Single-residue edits to a minibinder against a Dietzia DUF3263 protein

The target is a DUF3263 domain-containing protein from Dietzia, with this sequence: MTDLEHKIMQFESRWWRLAGSKDTAIRDELDLTPTRYYQRLHQLISRADVHATYPVLVNRLRRRTTRRPARPTVGTLNLD

The starting minibinder has this sequence: SLEREAARLKSKLKNLLVKYEDELVKEGIDPGKMMRLVFFGQYAELGKFIKEIKDKKMKREIMDTHKELVKVKAML

Predicted complex (target, then binder):
Amino acid sequence: MTDLEHKIMQFESRWWRLAGSKDTAIRDELDLTPTRYYQRLHQLISRADVHATYPVLVNRLRRRTTRRPARPTVGTLNLD
Amino acid sequence: SLEREAARLKSKLKNLLVKYEDELVKEGIDPGKMMRLVFFGQYAELGKFIKEIKDKKMKREIMDTHKELVKVKAML
């Protein structure tokens, strides 16, 4: 994994209360637009070496990216 | 398979959002939020952003891909 790839995974492991604050921090800390950040995050969670390095986070993100909506969940992962 | 087709359409949609990132911003539409909605599979909410696109070519490409993806996901 590259240094940027580690930074992205470490950044995603942090708890973000407000999506606007996360987007600002993405630009300031990673020098990425939020669009590019999520593009790279999609690519990362599909890789076996990333999964081996961040197993809990990757398992959590994979569950959320493949899960069918069953109920609205307020105040969790979409803090817009 | 439908699962492979859904994955292909999701990838195509992500690539379109990257391709049109600057154009979306110029229209006042947040492509970062759109990409986050794709990442978490919130396609109904994504449709609300797509409806606001004014550029005909960009809207057609994104909307057609989004509609096909929603149809394929409904068949799974």

All structures and outcomes here are computed rather than measured, so even a convincing effect on binding remains a prediction.

1. Problem: The starting design is the first template, meaning the best design so far. What does Glu21→Ser in its first helix do? Solution: The variant is expected to be a far weaker binder. Glu21 hydrogen-bonds to the target's Thr33 and Thr35 and forms a salt bridge with the target's Arg36. With serine, the binder has no reliable placement on the target. A short, neutral side chain probably cannot reach these partners or balance the arginine's charge.

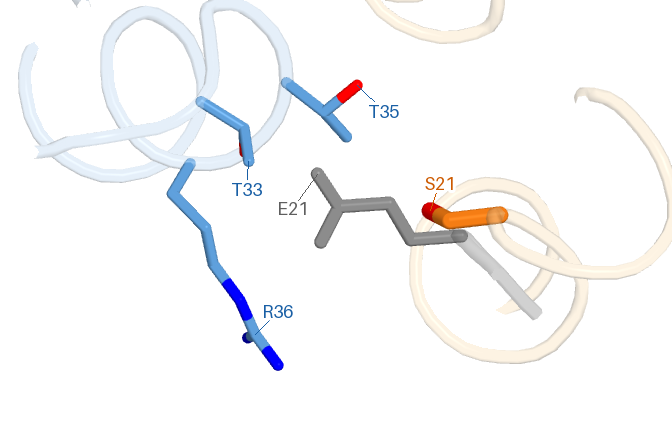
Glu21→Ser, with the old side chain in gray, the new one in orange, and target residues Thr33, Thr35 and Arg36 in blue. Each close-up shows one of several predicted models, with close polar atoms joined by dashes; only those that persist from model to model count as bonds in the text.

2. Problem: How does Arg36→Asn, in the binder's second helix, affect the complex? Solution: It is predicted to destabilize the complex severely. The binder's arginine pairs with target Asp23 and lies against target Tyr38, whereas the variant finds no convincing way to dock. Asparagine lacks both the charge and the long side chain, and either loss could matter.

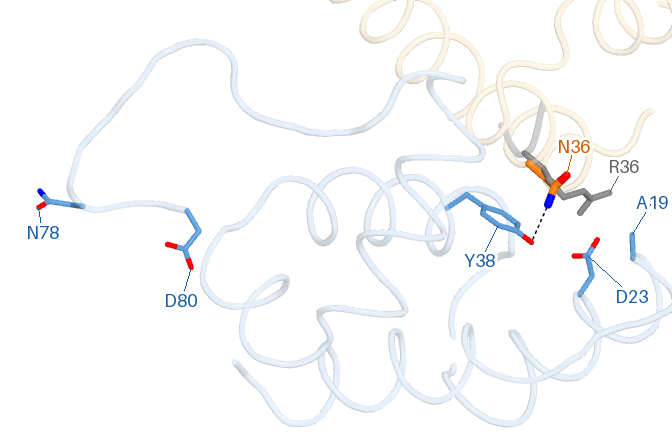
The binder's Arg36→Asn edit, near target residues Ala19, Asp23, Tyr38, Asn78 and Asp80.

3. Problem: What follows from Lys33→Tyr, also in the second helix? Solution: This edit is predicted to be very harmful. Lys33 rests against target Asp80 and forms a salt bridge with it. Tyrosine brings a bulky ring with no positive charge, which may explain why the arrangement of the complex becomes uncertain.

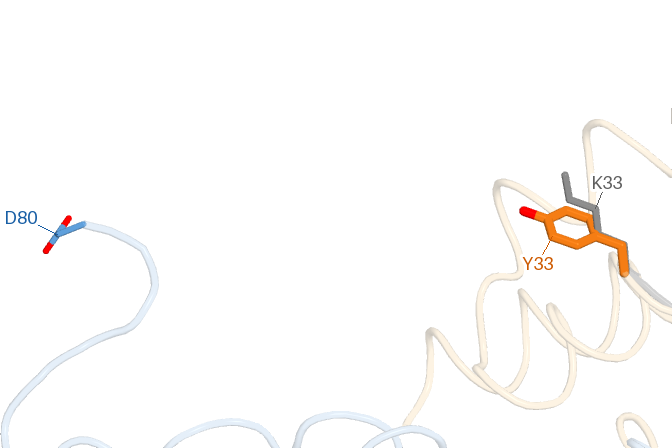
Lys33→Tyr beside the target's Asp80.

4. Problem: How does Val18→Gln in the first helix compare with the template? Solution: It is far inferior by the score. Val18 nestles against the target's Arg36 and Gln39, but no dependable binding mode emerges with glutamine. The site seems to suit a compact nonpolar group better than a longer polar one.

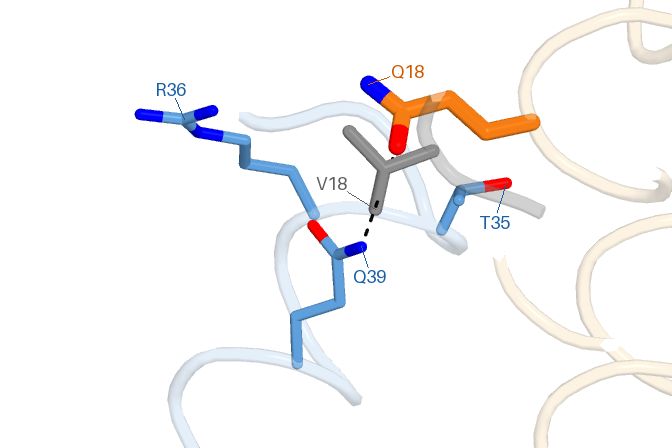
Val18→Gln with target residues Thr35, Arg36 and Gln39.

5. Problem: What does Pro31→Gly do at the start of the second helix? Solution: It is predicted to stabilize the complex, and the variant becomes the template. Proline only grazes target Thr35, while glycine makes a backbone hydrogen bond to it. Proline has no backbone NH to donate, so supplying one is a plausible source of the gain. The binder also shifts, and its Glu21 gives up a hydrogen bond to the same threonine.

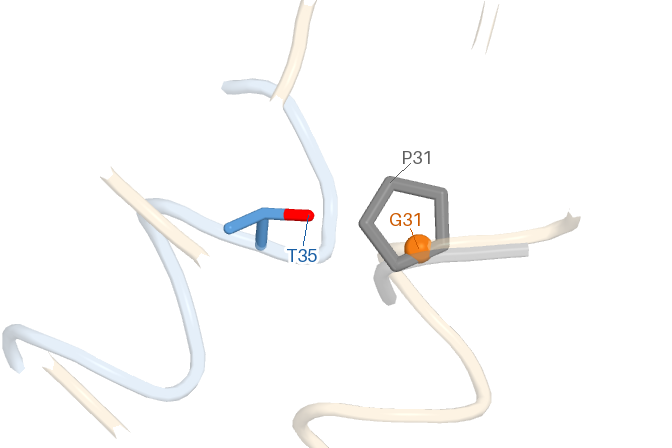
Pro31→Gly next to the target's Thr35.

6. Problem: What is the effect of Lys10→Gln in the first helix? Solution: The edit is predicted to be harmless but offers no advantage, so the template stays. Lysine brushes target His42 and Thr65, and glutamine brushes only His42, so little is at stake locally. The binder moves and its Arg36 loses the salt bridge to target Asp23, suggesting that this pairing is dispensable here.

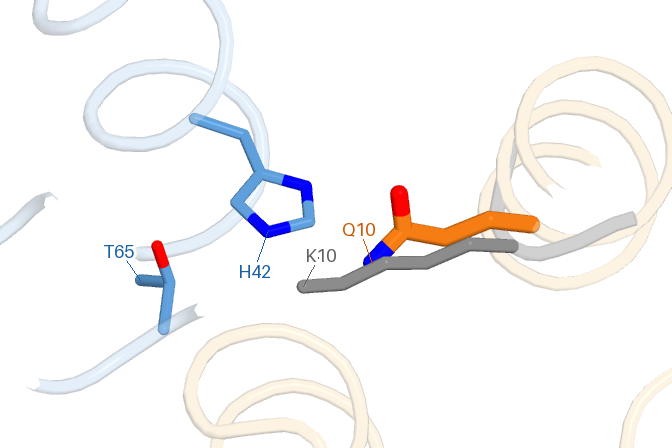
Lys10→Gln with the target's His42 and Thr65.

7. Problem: How does the binder fare with an aromatic ring in its first helix, through Val18→Tyr? Solution: A much weaker binder is expected. In this template valine sits against target Gln39, and with tyrosine the complex cannot be modelled with confidence. Glutamine and tyrosine are both larger and more polar than valine, so crowding or misplaced polarity could account for both results.

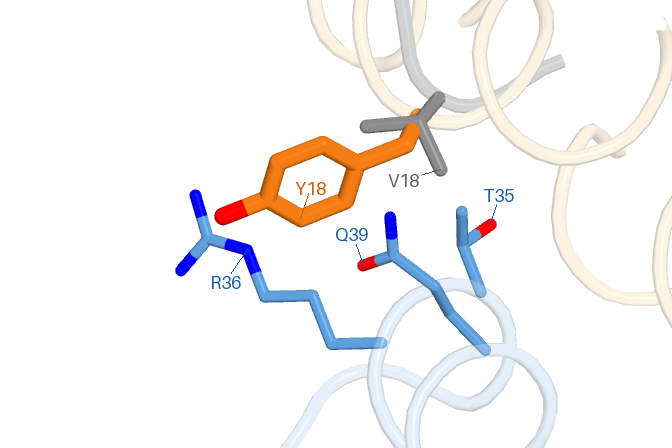
Val18→Tyr near target residues Thr35, Arg36 and Gln39.

8. Problem: What happens when Met35→Ile exchanges one hydrophobic residue for another in the second helix? Solution: The exchange is predicted to be highly harmful. Methionine lies against target Thr35 and Tyr38, while the isoleucine variant has no well-defined position on the target. Shape probably matters, since a flexible, unbranched chain can fit where a shorter, branched one cannot.

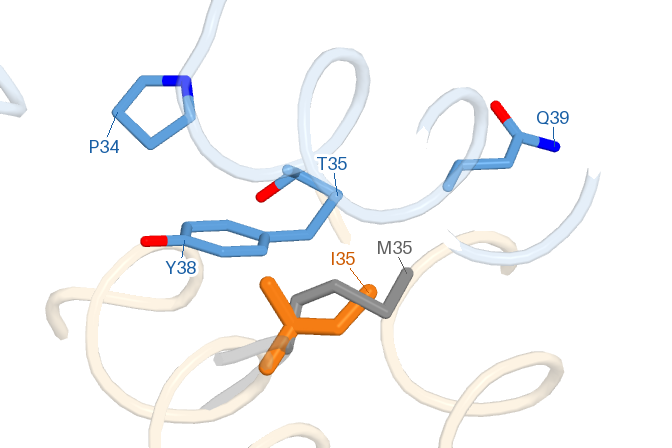
Met35→Ile among target residues Pro34, Thr35, Tyr38 and Gln39.

9. Problem: Where does Leu17→Lys, in the first helix, leave the design? Solution: By the score, the variant is greatly inferior. Leu17 makes only glancing contact with target Thr35, yet lysine leaves the docking unresolved. That contact does not explain so large an effect. The new charge might disturb the binder's own packing or repel target Arg36.

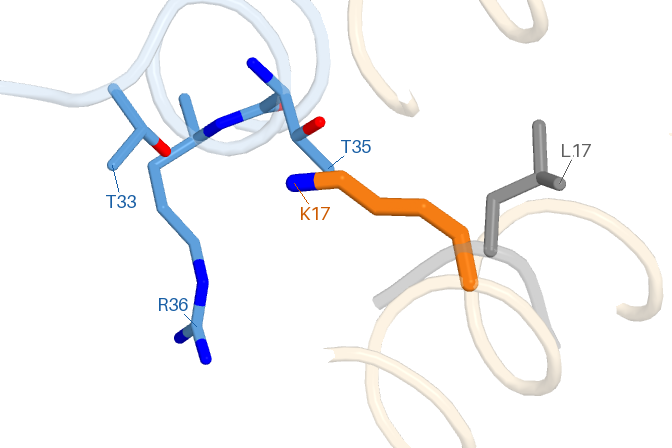
Leu17→Lys, with the variant overlaid on the template's pose, near target Thr33, Thr35 and Arg36.

10. Problem: What comes of Glu21→Leu in the first helix? Solution: This edit is predicted to destabilize the complex greatly. The template's glutamate hydrogen-bonds to target Thr33 and pairs with target Arg36. Leucine's side chain can do neither, and no trustworthy bound structure results. Since serine fares similarly, the position appears to depend on the carboxylate.

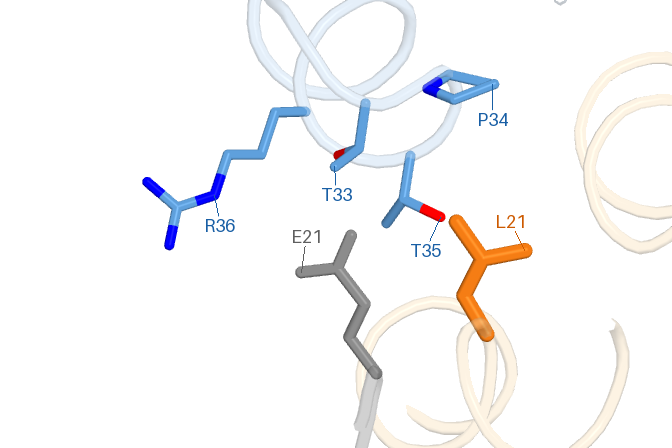
Glu21→Leu with target residues Thr33, Pro34, Thr35 and Arg36.

11. Problem: How does Lys14→Gln in the first helix change the prediction? Solution: The variant is expected to be a stronger binder and takes over as the template. Lysine both touches and hydrogen-bonds to target His42, and glutamine keeps the contact without the bond. The binder repositions, bringing its Lys10 against the same histidine. A shorter, neutral side chain may let the helix settle better, though the contacts alone do not establish why.

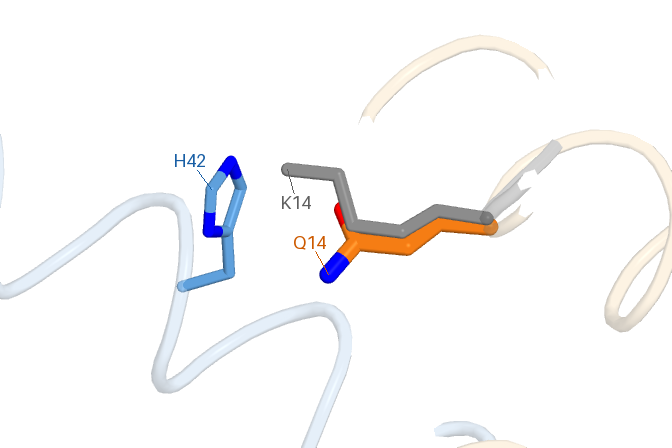
Lys14→Gln beside the target's His42.

12. Problem: What is the result of Phe39→Val in the second helix? Solution: The edit is predicted to be helpful and is carried forward in the template. Phenylalanine touches target Tyr38, Leu41, His42, Ile45, Leu61 and Thr65, of which valine keeps only Tyr38 and His42. Meanwhile, binder Phe40 gains contact with target Tyr38, and binder Gln14 trades its packing against target His42 for a hydrogen bond. Target Gln39 gains contact with binder Met35 and loses it with binder Val18. The smaller residue may allow its neighbours to fit better.

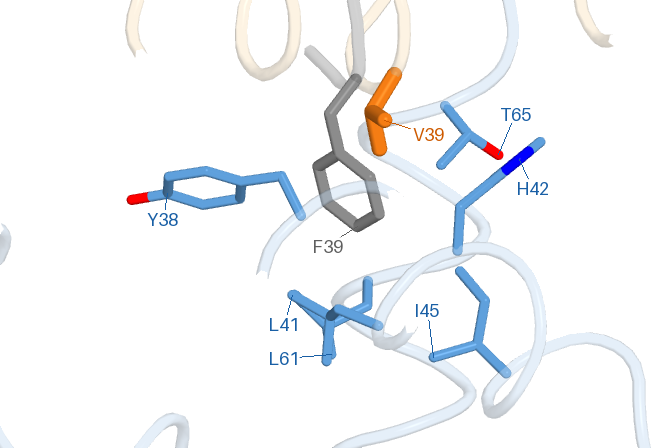
Phe39→Val with target residues Tyr38, Leu41, His42, Ile45, Leu61 and Thr65.

13. Problem: What does Phe40→Glu do at the next position along the helix? Solution: It is predicted to destabilize the complex sharply. The ring lies against target Tyr38, Leu61, Arg64 and Thr65, whereas glutamate merely skims Arg64 and Thr65, forming no salt bridge. Binder Val39 parts from target Tyr38, and target His42 loses its packing with binder Lys10 and its hydrogen bond with binder Gln14. The ring probably anchors this whole region.

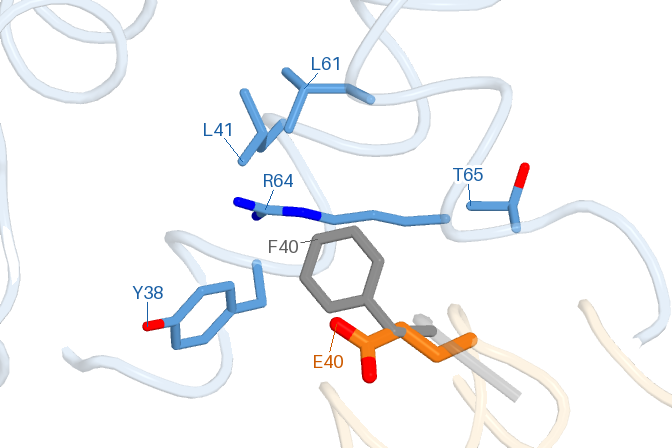
Phe40→Glu near target residues Tyr38, Leu41, Leu61, Arg64 and Thr65.

14. Problem: How does Gly31→Gln perform at the beginning of the second helix? Solution: The variant is inferior by the score, so glycine stays. Both residues make the backbone hydrogen bond to target Thr35, leaving the difference unexplained by contacts. A long side chain may be awkward where the backbone approaches the target so closely.

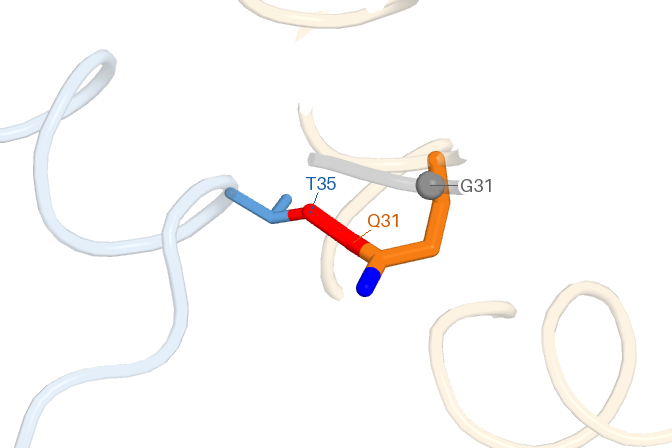
Gly31→Gln alongside the target's Thr35.

15. Problem: What about Arg4→Lys, early in the first helix? Solution: Predicted binding is essentially unchanged, and the template is retained. Neither residue has a lasting contact with the target, and the edit preserves a positive charge away from the interface.

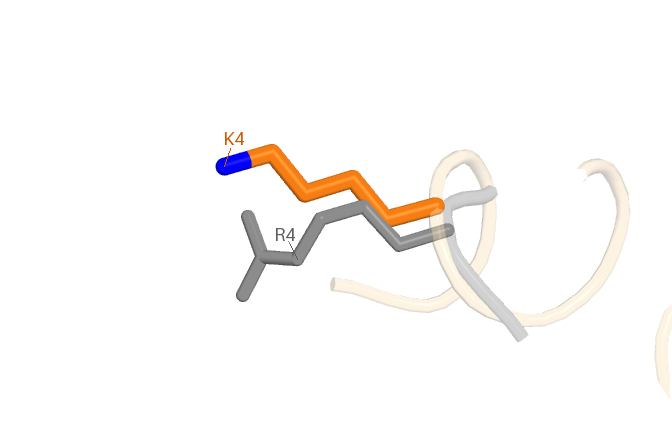
Arg4→Lys, with no target residue near enough to be drawn.

16. Problem: How does the complex respond to Phe40→Ser in the second helix? Solution: This variant is expected to be a much weaker binder. Of the ring's partners on the target, Tyr38, Leu61, Arg64 and Thr65, serine retains just a faint touch on Thr65. Binder Lys10, Gln14 and Val39 lose the same interactions as with Phe40→Glu, although binder Val18 and Glu21 now press against target Arg36. Because serine is neutral, lost hydrophobic bulk is a likelier shared cause than added charge.

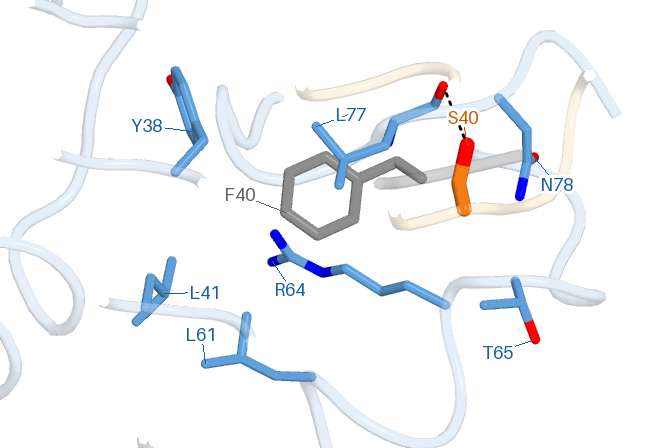
Phe40→Ser with target residues including Tyr38, Leu41, Leu61, Arg64 and Thr65.

17. Problem: What does Phe40→Asp give at the same position? Solution: It is predicted to be very harmful. Aspartate hardly reaches target Arg64 and Thr65 and gives up the ring's contacts with target Tyr38 and Leu61. The losses at binder Lys10, Gln14 and Val39 recur, while binder Val18 gains contact with target Arg36. A nearby arginine apparently does not make this partly hydrophobic patch a good home for an acid.

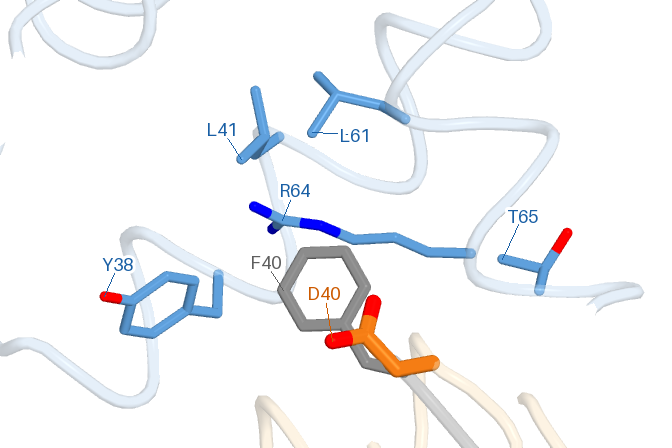
Phe40→Asp among target residues Tyr38, Leu41, Leu61, Arg64 and Thr65.

18. Problem: How does Gly31→Ser, at the head of the second helix, compare with the template? Solution: The two are about level by the score, and glycine is kept. Serine preserves the backbone hydrogen bond to target Thr35 and also bonds to it through its hydroxyl, without evident benefit. Taken with proline and glutamine, this suggests a preference for a small residue with a free backbone NH.

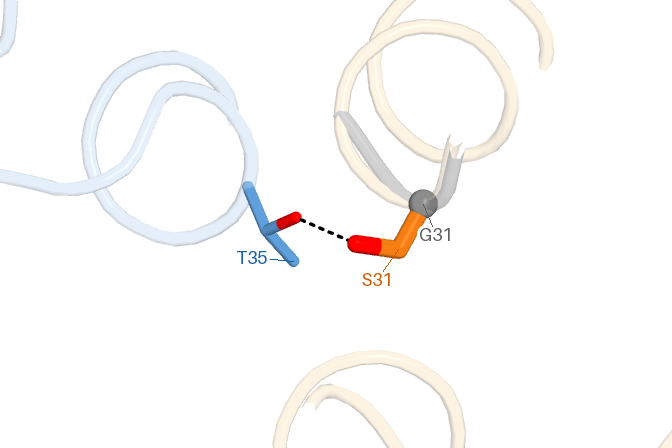
Gly31→Ser next to target residue Thr35.

19. Problem: What is the consequence of Lys10→Met in the first helix? Solution: The edit is predicted to be harmless, with no real gain, and is not adopted. Methionine rests on target His42 as lysine does, but lacks lysine's hydrogen bond to the backbone of target Thr65. As with glutamine earlier, removing the charge here seems to cost little.

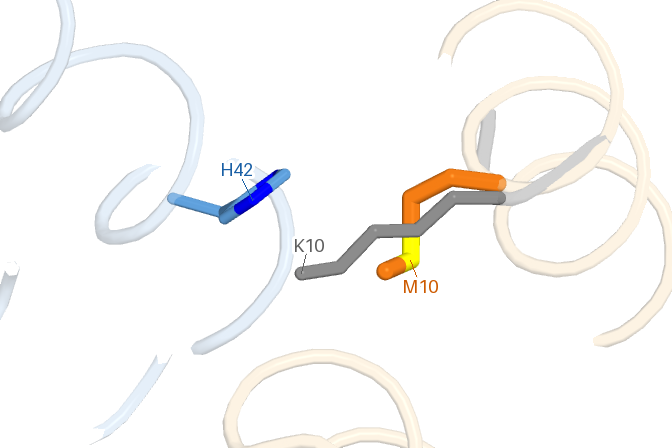
Lys10→Met beside target His42, with the template overlaid on the variant's pose.

The best design overall carries Lys14→Gln + Pro31→Gly + Phe39→Val. It is expected to be a far stronger binder than the starting design, and its interface is modelled with confidence.

Its sequence is: SLEREAARLKSKLQNLLVKYEDELVKEGIDGGKMMRLVVFGQYAELGKFIKEIKDKKMKREIMDTHKELVKVKAML

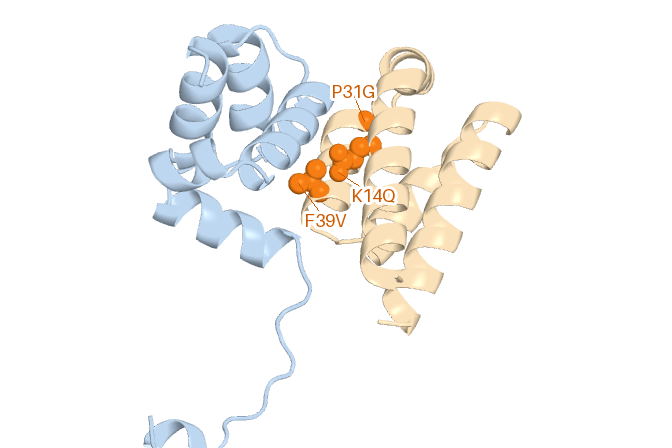
The whole final complex, with the target in pale blue, the binder in pale orange, and side chains that differ from the start as orange spheres.

What does this target want from a binder? In the second helix, the predictions favor a large hydrophobic side chain at position 40, where phenylalanine covers target Tyr38, Leu61, Arg64 and Thr65. Beside it they prefer a compact valine to phenylalanine at 39, against target Tyr38 and His42. They also favor a flexible methionine at binder position 35, arginine at 36 lying along target Tyr38, and glycine or serine at 31, whose backbone bonds to target Thr35.

In the first helix, the predictions favor Glu21 facing target Thr33 and Arg36, and a neutral Gln14 beside target Gln39 and His42. Binder positions 4 and 10 tolerate the edits tried.

The edits to avoid, by these predictions, are acidic or small polar residues at binder position 40, loss of the acid at 21, isoleucine at 35, asparagine at 36, and proline or glutamine at 31. The binder's Leu17, Val18 and Lys33 are also best kept: they are not prominent in the final interface, but every replacement tried on earlier templates is predicted to be very harmful.